# A minibinder against a Streptococcus suis TetR-like domain

The starting design is a 93-residue helical minibinder that lays its second, third and fourth helices against a largely hydrophobic, helical face of a TetR-like C-terminal domain-containing protein from Streptococcus suis. All structures and binding outcomes here are computed; none is measured.

Target sequence: MITIGRNNLQLASLFGHVKKNVEFYNLLFERNLLHLIIPYLRIILVPQDLENNYATYLEAFSLYGIFGWMQEWIRLGMQESAEELETWLRMREI

Starting design: SKLSPKELKELVEEAKEEIKKNYGDLSAEETKDKLNEIVGDPDASPEEKAQAKIDIAVVYLMQVEEAKDSMSPKIYEAEKKFLEELIDELANQ

Folding the sequences together gives this model.
Amino acid sequence: MITIGRNNLQLASLFGHVKKNVEFYNLLFERNLLHLIIPYLRIILVPQDLENNYATYLEAFSLYGIFGWMQEWIRLGMQESAEELETWLRMREI
Amino acid sequence: SKLSPKELKELVEEAKEEIKKNYGDLSAEETKDKLNEIVGDPDASPEEKAQAKIDIAVVYLMQVEEAKDSMSPKIYEAEKKFLEELIDELANQ
Repeated sequence: MITIGRNNLQLASLFGHVKKNVEFYNLLFERNLLHLIIPYLRIILVPQDLENNYATYLEAFSLYGIFGWMQEWIRLGMQESAEELETWLRMREI
Repeated sequence: SKLSPKELKELVEEAKEEIKKNYGDLSAEETKDKLNEIVGDPDASPEEKAQAKIDIAVVYLMQVEEAKDSMSPKIYEAEKKFLEELIDELANQ
């Protein structure tokens, strides 16, 4: 998470970072603090210069969807690899 | 209840001093491993576990500060703000 840059971000890189830091993200989840990462995720995942409100709402939907997938993945013990999780997320029709 | 900016800065600096004292010969990763052992130790007091959680967040903050020159200012400020808010929240639990 901390070293992930916007220009090179792939979802597998984000999930790989979480899995590399499993104890930290388990701590956040167990203390009901995982949501604190959302503003940071917004900065790294959501483009800053969106053209209109519709695009803004779509990006917000994707942001919270990615957060929800990450939260459940952490809750269930991160059993899938980062690459598997990215593949499943990309297979969704959104 | 939130700490003032001054109180948060003092808490962070005190924690950094204690981390250097107790773990100064270890890498950041080794330090986090040792702190996580305290968090998971059934014999550790609640106060020891609470401080270890704060200390873990402070180690991450120290890593971000060390890497400041290798990241964009926007990302640096976001990571720093996230970790400071986390430390404030942990201090209030």

Binder helix 4 runs along the target's Phe24, Leu28, Leu33, Leu36, Ile37, Tyr40 and Ile43. Helix 3 reaches the target's Ile2, Asn21, Phe24 and Leu27, and helix 2 meets its Glu23. Each round makes one swap in the template, the best binder so far.

## p.Asn36Phe

Binder Asn36, in helix 2, lies against the target's Glu23 and hydrogen-bonds to it. Basically, p.Asn36Phe pushes predicted binding sharply upward.

The ring gives up the hydrogen bond but touches the target's Glu23, Phe24 and Leu27, and binder Phe82 gains contact with target Leu28. A larger side chain probably covers this mostly nonpolar patch better. The variant becomes the template.

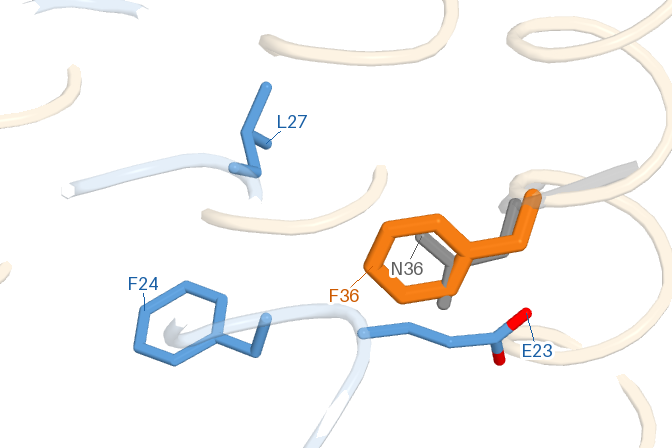
p.Asn36Phe with target Glu23, Phe24 and Leu27; close-ups show the old side chain gray, the new one orange and target residues blue. Throughout, dashed lines are the polar contacts of just the one model drawn; some don't hold up in repeat predictions, and the text doesn't count them.

## p.Glu79Ile

Binder Glu79, in helix 4, rests on the target's Tyr40 and hydrogen-bonds to it. The computed verdict on p.Glu79Ile is that it strongly destabilizes binding.

Ile79 holds no steady contact with the target. Binder Lys74, Ala78 and Lys81 gain contacts around target Ile43 and Tyr40, while binder Leu86 loses target Leu36. Isoleucine branches close to the backbone, which may fit poorly here and shift the helix. Glu79 stays.

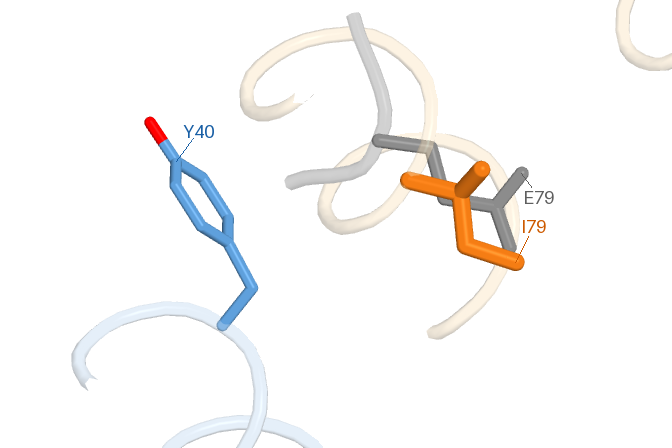
p.Glu79Ile with target Tyr40.

## p.Tyr60Gln

Binder Tyr60, in helix 3, touches the target's Asn21 and Phe24 and hydrogen-bonds to Asn21. In silico, p.Tyr60Gln should greatly lower affinity for the target.

Gln60 keeps only the Phe24 contact. Tyrosine offers both a broad ring and a distant hydroxyl, and glutamine apparently cannot bridge the two target residues in the same way. The template keeps Tyr60.

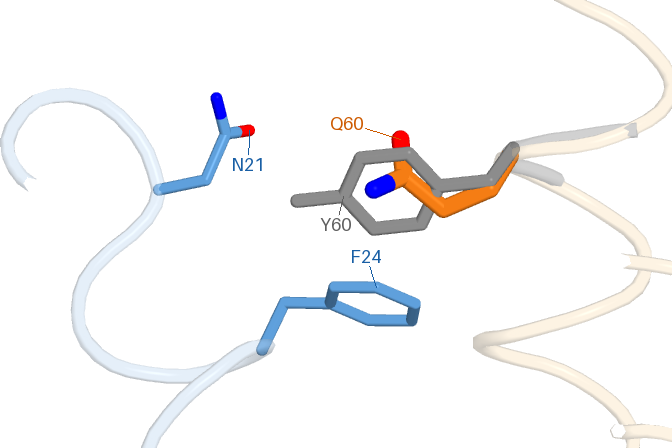
p.Tyr60Gln with target Asn21 and Phe24.

## p.Phe36Val

Binder Phe36 covers the target's Glu23, Phe24 and Leu27. Predicted binding after p.Phe36Val is much weaker.

The variant cannot be placed on the target with confidence, so its contacts are unknown. Valine may be too short to reach the patch, and it is a poor helix former. The swap is dropped.

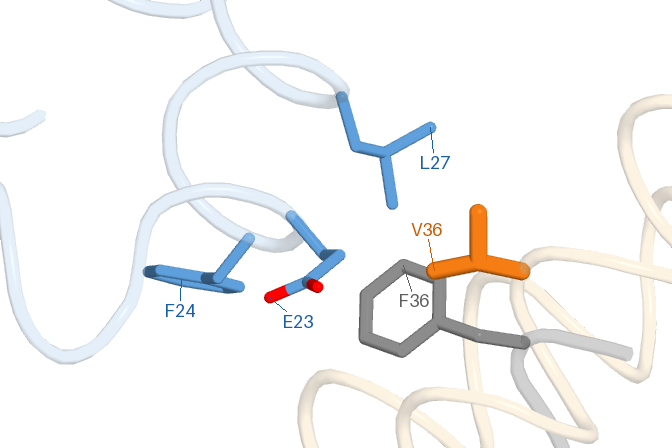
p.Phe36Val with target Glu23, Phe24 and Leu27.

## p.Leu86Val

Binder Leu86, in helix 4, sits among the target's Phe24, Leu28, Leu33 and Leu36. Basically, p.Leu86Val pushes modelled binding upward.

Val86 touches only Leu28. Binder Glu79 gains target Ile2, and binder Leu83 gains target Phe24 as Phe82 loses it. Binder Phe36 also loses target Leu27. The smaller side chain may let helix 4 settle more comfortably, though the contacts alone do not establish this. The template now carries Phe36 and Val86.

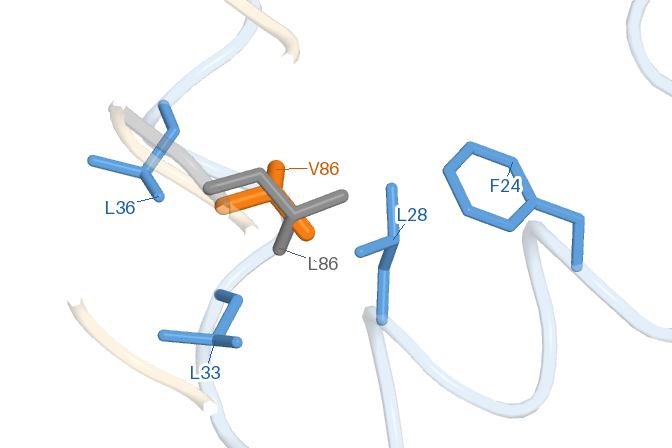
p.Leu86Val with target Phe24, Leu28, Leu33 and Leu36.

## p.Ile75Phe

Binder Ile75, early in helix 4, touches Arg6 in the target's N-terminal loop. The computed verdict on p.Ile75Phe is roughly neutral for binding.

The ring lies against the target's Ile43 and Ile44 instead, and binder Glu79 loses its hydrogen bond to target Tyr40. One set of contacts seems to be traded for another of similar worth. Ile75 stays.

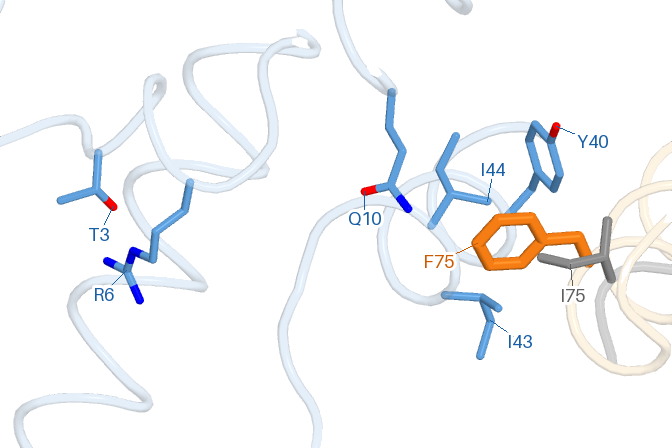
p.Ile75Phe with target Thr3, Arg6, Gln10, Tyr40, Ile43 and Ile44.

## p.Phe82Leu

Binder Phe82, midway along helix 4, contacts the target's Leu28, Leu36 and Ile37. In silico, p.Phe82Leu should hardly alter affinity.

Leu82 keeps Leu36 and Ile37, while binder Glu79, Leu83 and Glu85 each lose a contact. An aliphatic side chain appears to suffice against these aliphatic partners. The template is unchanged.

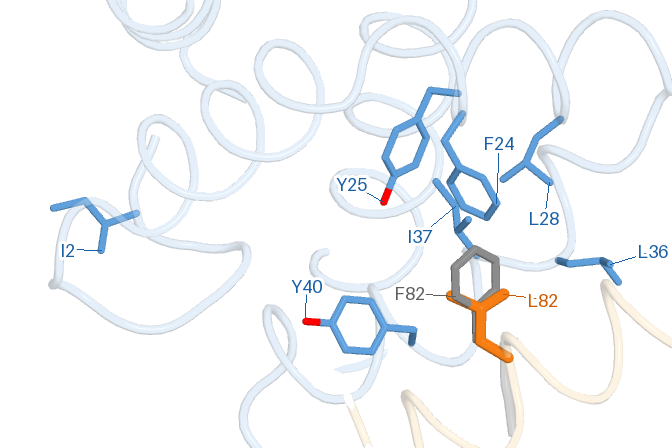
p.Phe82Leu with target Ile2, Phe24, Tyr25, Leu28, Leu36, Ile37 and Tyr40.

## p.Tyr60Asp

In the current template, binder Tyr60 touches the target's Met1, Asn21 and Phe24, still hydrogen-bonding to Asn21. Modelled binding after p.Tyr60Asp is weaker.

Asp60 only grazes Phe24. Like glutamine, it probably lacks the reach and surface to replace tyrosine, and its charge is a poor match for an aromatic neighbor. Tyr60 is retained.

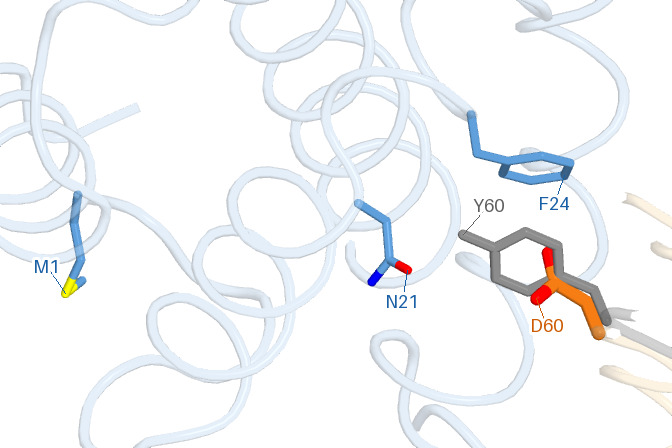
p.Tyr60Asp with target Met1, Asn21 and Phe24.

## p.Gln93Asp

Gln93, the binder's last residue, touches the target's Arg31 and hydrogen-bonds to it. Basically, p.Gln93Asp leaves predicted binding about where it is.

Asp93 stays against Arg31 and forms a salt bridge. At a chain end, probably exposed to water, a charge pair may be worth little more than the bond it replaces. The swap is not kept.

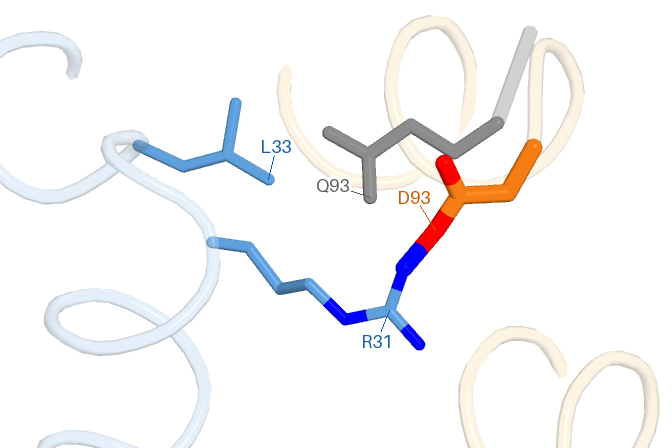
p.Gln93Asp with target Arg31 and Leu33.

## p.Glu85Lys

Binder Glu85, in helix 4, leans on the target's Leu36. The computed verdict on p.Glu85Lys is essentially neutral for binding.

Lys85 leans on the same leucine, and binder Glu79 loses target Ile2. The contact likely uses the hydrocarbon stem that both side chains share, making the charge unimportant. Glu85 stays.

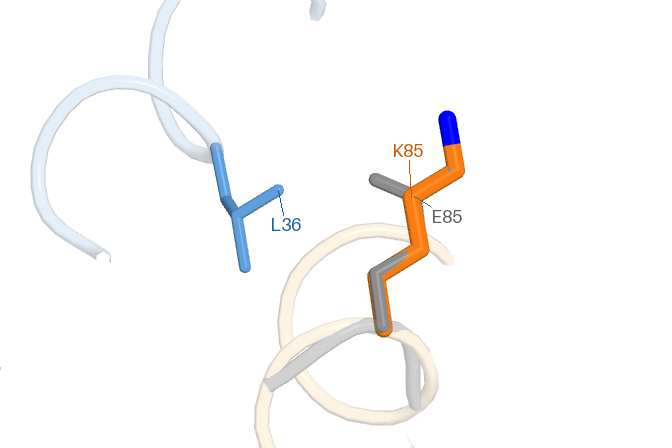
p.Glu85Lys with target Leu36.

## p.Ile75Glu

This round replaces binder Ile75, which touches the target's Arg6, with an acid. In silico, p.Ile75Glu should make little difference to affinity.

Glu75 merely brushes the target's Tyr40, Ile43 and Ile44, with no salt bridge to Arg6. Binder Glu79 again loses its hydrogen bond. Since both a ring and an acid are tolerated, position 75 seems to contribute little. The template stands.

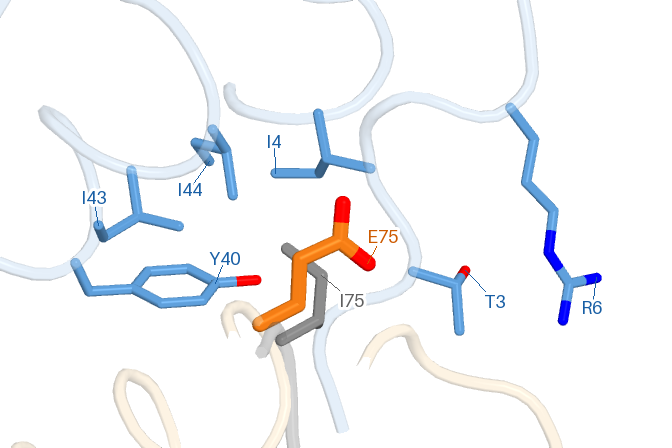
p.Ile75Glu with target Thr3, Ile4, Arg6, Tyr40, Ile43 and Ile44.

## p.Lys74Asp

Binder Lys74, near the start of helix 4, rests against the target's Ile43. Predicted binding after p.Lys74Asp is about the same.

The shorter Asp74 scarcely reaches Ile43. Binder Ile75 gains target Ile44, and binder Glu79 loses target Ile2. This edge of the interface appears indifferent to the charge reversal. Lys74 remains.

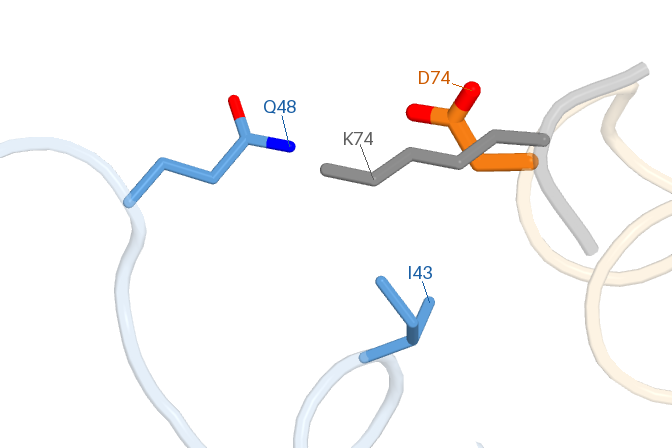
p.Lys74Asp with target Ile43 and Gln48.

## p.Glu79Leu

Binder Glu79 now touches the target's Ile2 and Tyr40 and hydrogen-bonds to Tyr40. Basically, p.Glu79Leu moves computed binding neither up nor down to speak of.

Leu79 keeps only the nonpolar contact with Tyr40, so the hydrogen bond looks dispensable. Leucine stays on that ring where isoleucine does not, which suggests that shape matters, although the isoleucine round uses an earlier template. Glu79 is kept.

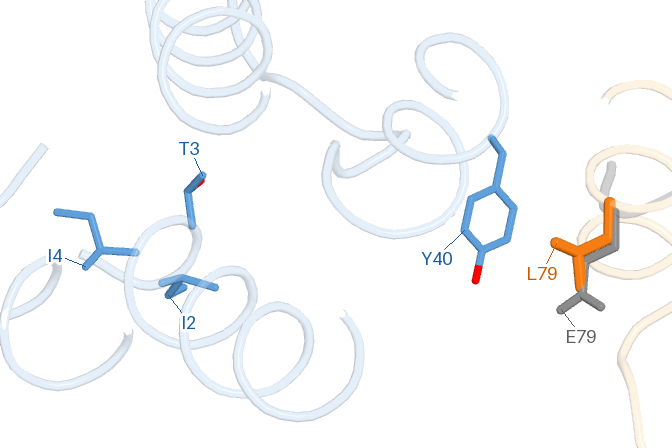
p.Glu79Leu with target Ile2, Thr3, Ile4 and Tyr40.

## p.Ala78Gly

Binder Ala78, in helix 4, sets its methyl group against the target's Tyr40. The modelled verdict on p.Ala78Gly is close to neutral for binding.

Gly78 makes only glancing contact with target Tyr40 and Ile43. The methyl group seems to add little. The template keeps alanine.

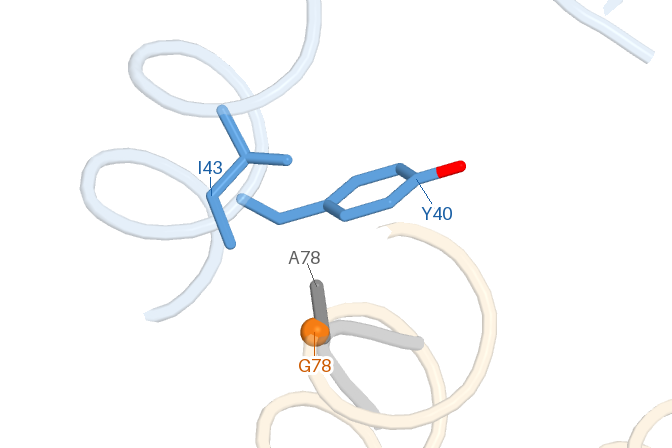
p.Ala78Gly with target Tyr40 and Ile43.

## p.Ala57Gln

Binder Ala57, in helix 3, lies just within reach of the target's Phe24. In silico, p.Ala57Gln should lower affinity for the target.

Gln57 presses against Phe24, and binder Phe82 and Val86 gain contacts. However, binder Ile56 loses target Phe24, Glu85 loses target Leu36, and Gln93 no longer lies against target Arg31. A longer, polar side chain probably crowds this nonpolar spot and disturbs the fit elsewhere. Ala57 stays.

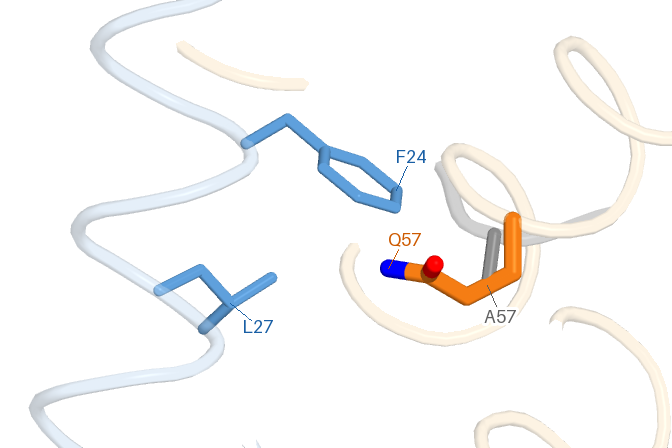
p.Ala57Gln with target Phe24 and Leu27.

## p.Phe36Met

In the current template, binder Phe36 touches the target's Glu23 and Phe24. Computed binding after p.Phe36Met is much the same.

Met36 contacts only Glu23, while binder Glu89 gains target Leu36. Methionine's success relative to valine suggests that length matters more here than aromaticity. The template is unchanged.

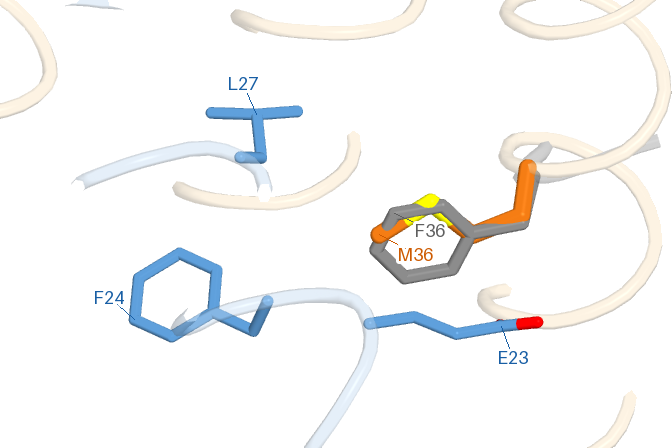
p.Phe36Met with target Glu23, Phe24 and Leu27.

## p.Gln93Ser

This round shortens binder Gln93, which both touches and hydrogen-bonds to the target's Arg31. Basically, p.Gln93Ser leaves modelled binding roughly level.

Ser93 keeps a hydrogen bond to Arg31. Binder Leu90 now touches that arginine, and binder Phe82 regains target Phe24. Several polar residues seem to serve equally at this terminus. Gln93 stays.

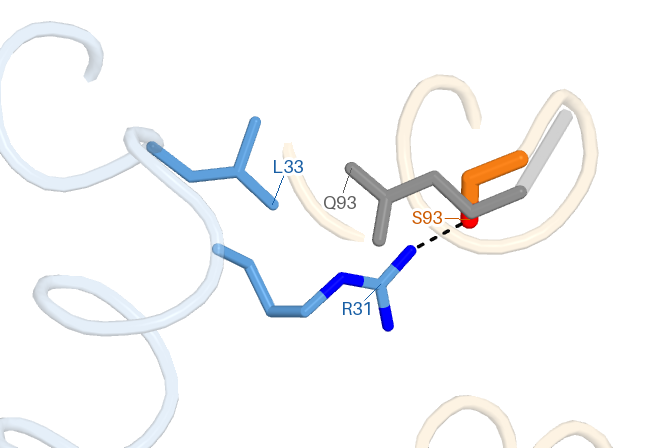
p.Gln93Ser with target Arg31 and Leu33.

## p.Glu79Asp

This swap shortens binder Glu79, which contacts the target's Ile2 and Tyr40 and hydrogen-bonds to the latter. The computed verdict on p.Glu79Asp is about neutral for binding.

Asp79 still touches Tyr40 but loses the hydrogen bond and Ile2, while binder Phe82 regains target Phe24. As with leucine, staying against Tyr40 appears to be enough. The swap is not carried forward.

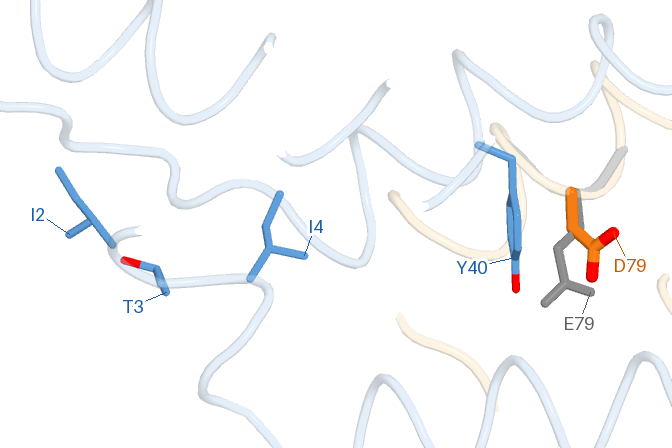
p.Glu79Asp with target Ile2, Thr3, Ile4 and Tyr40.

## p.Phe36His

Binder Phe36, lying against the target's Glu23 and Phe24, is exchanged for a smaller, polar ring. In silico, p.Phe36His should leave affinity nearly unaltered.

His36 touches only Glu23, and binder Glu79 loses target Ile2. As with methionine, enough bulk against Glu23 seems to suffice without direct contact with Phe24. Phe36 remains.

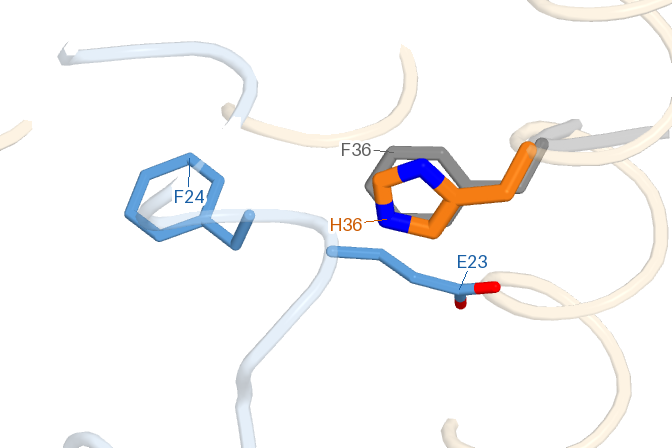
p.Phe36His with target Glu23 and Phe24.

## The resulting design

The best design overall is p.Asn36Phe/p.Leu86Val. Its interface is modelled with confidence, and it is predicted to bind far better than the starting design.

Final sequence: SKLSPKELKELVEEAKEEIKKNYGDLSAEETKDKLFEIVGDPDASPEEKAQAKIDIAVVYLMQVEEAKDSMSPKIYEAEKKFLEEVIDELANQ

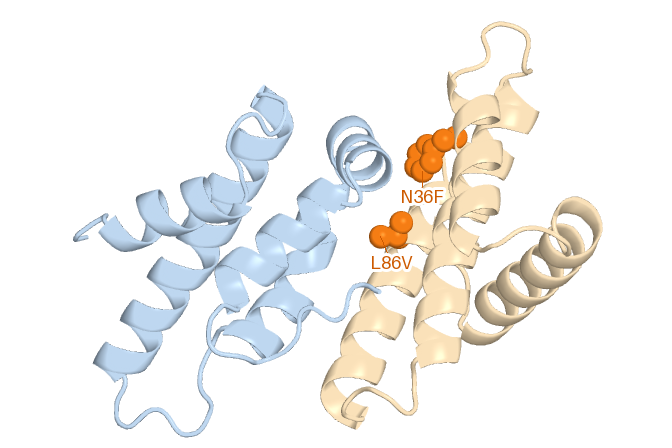
The whole final complex, with the target pale blue, the binder pale orange and the side chains that differ from the start as orange spheres.

## What this target wants

The predictions favor a binder that surrounds the target's Phe24 and lays helix 4 along its Leu28, Leu33, Leu36, Ile37 and Tyr40. Binder position 36 needs a sizable side chain against target Glu23: phenylalanine, methionine and histidine fare similarly, while asparagine and valine fare much worse. Position 60 favors tyrosine, bridging target Asn21 and Phe24, over glutamine or aspartate.

More bulk does not always help. The models prefer valine to leucine at binder position 86 and alanine to glutamine at 57, and they accept either phenylalanine or leucine at 82. At 79 they favor keeping contact with target Tyr40, which glutamate, aspartate and leucine all do; isoleucine is the one to avoid. Binder positions 74, 75, 78, 85 and 93 tolerate the swaps tried, and neither new charges nor a terminal salt bridge bring a predicted gain.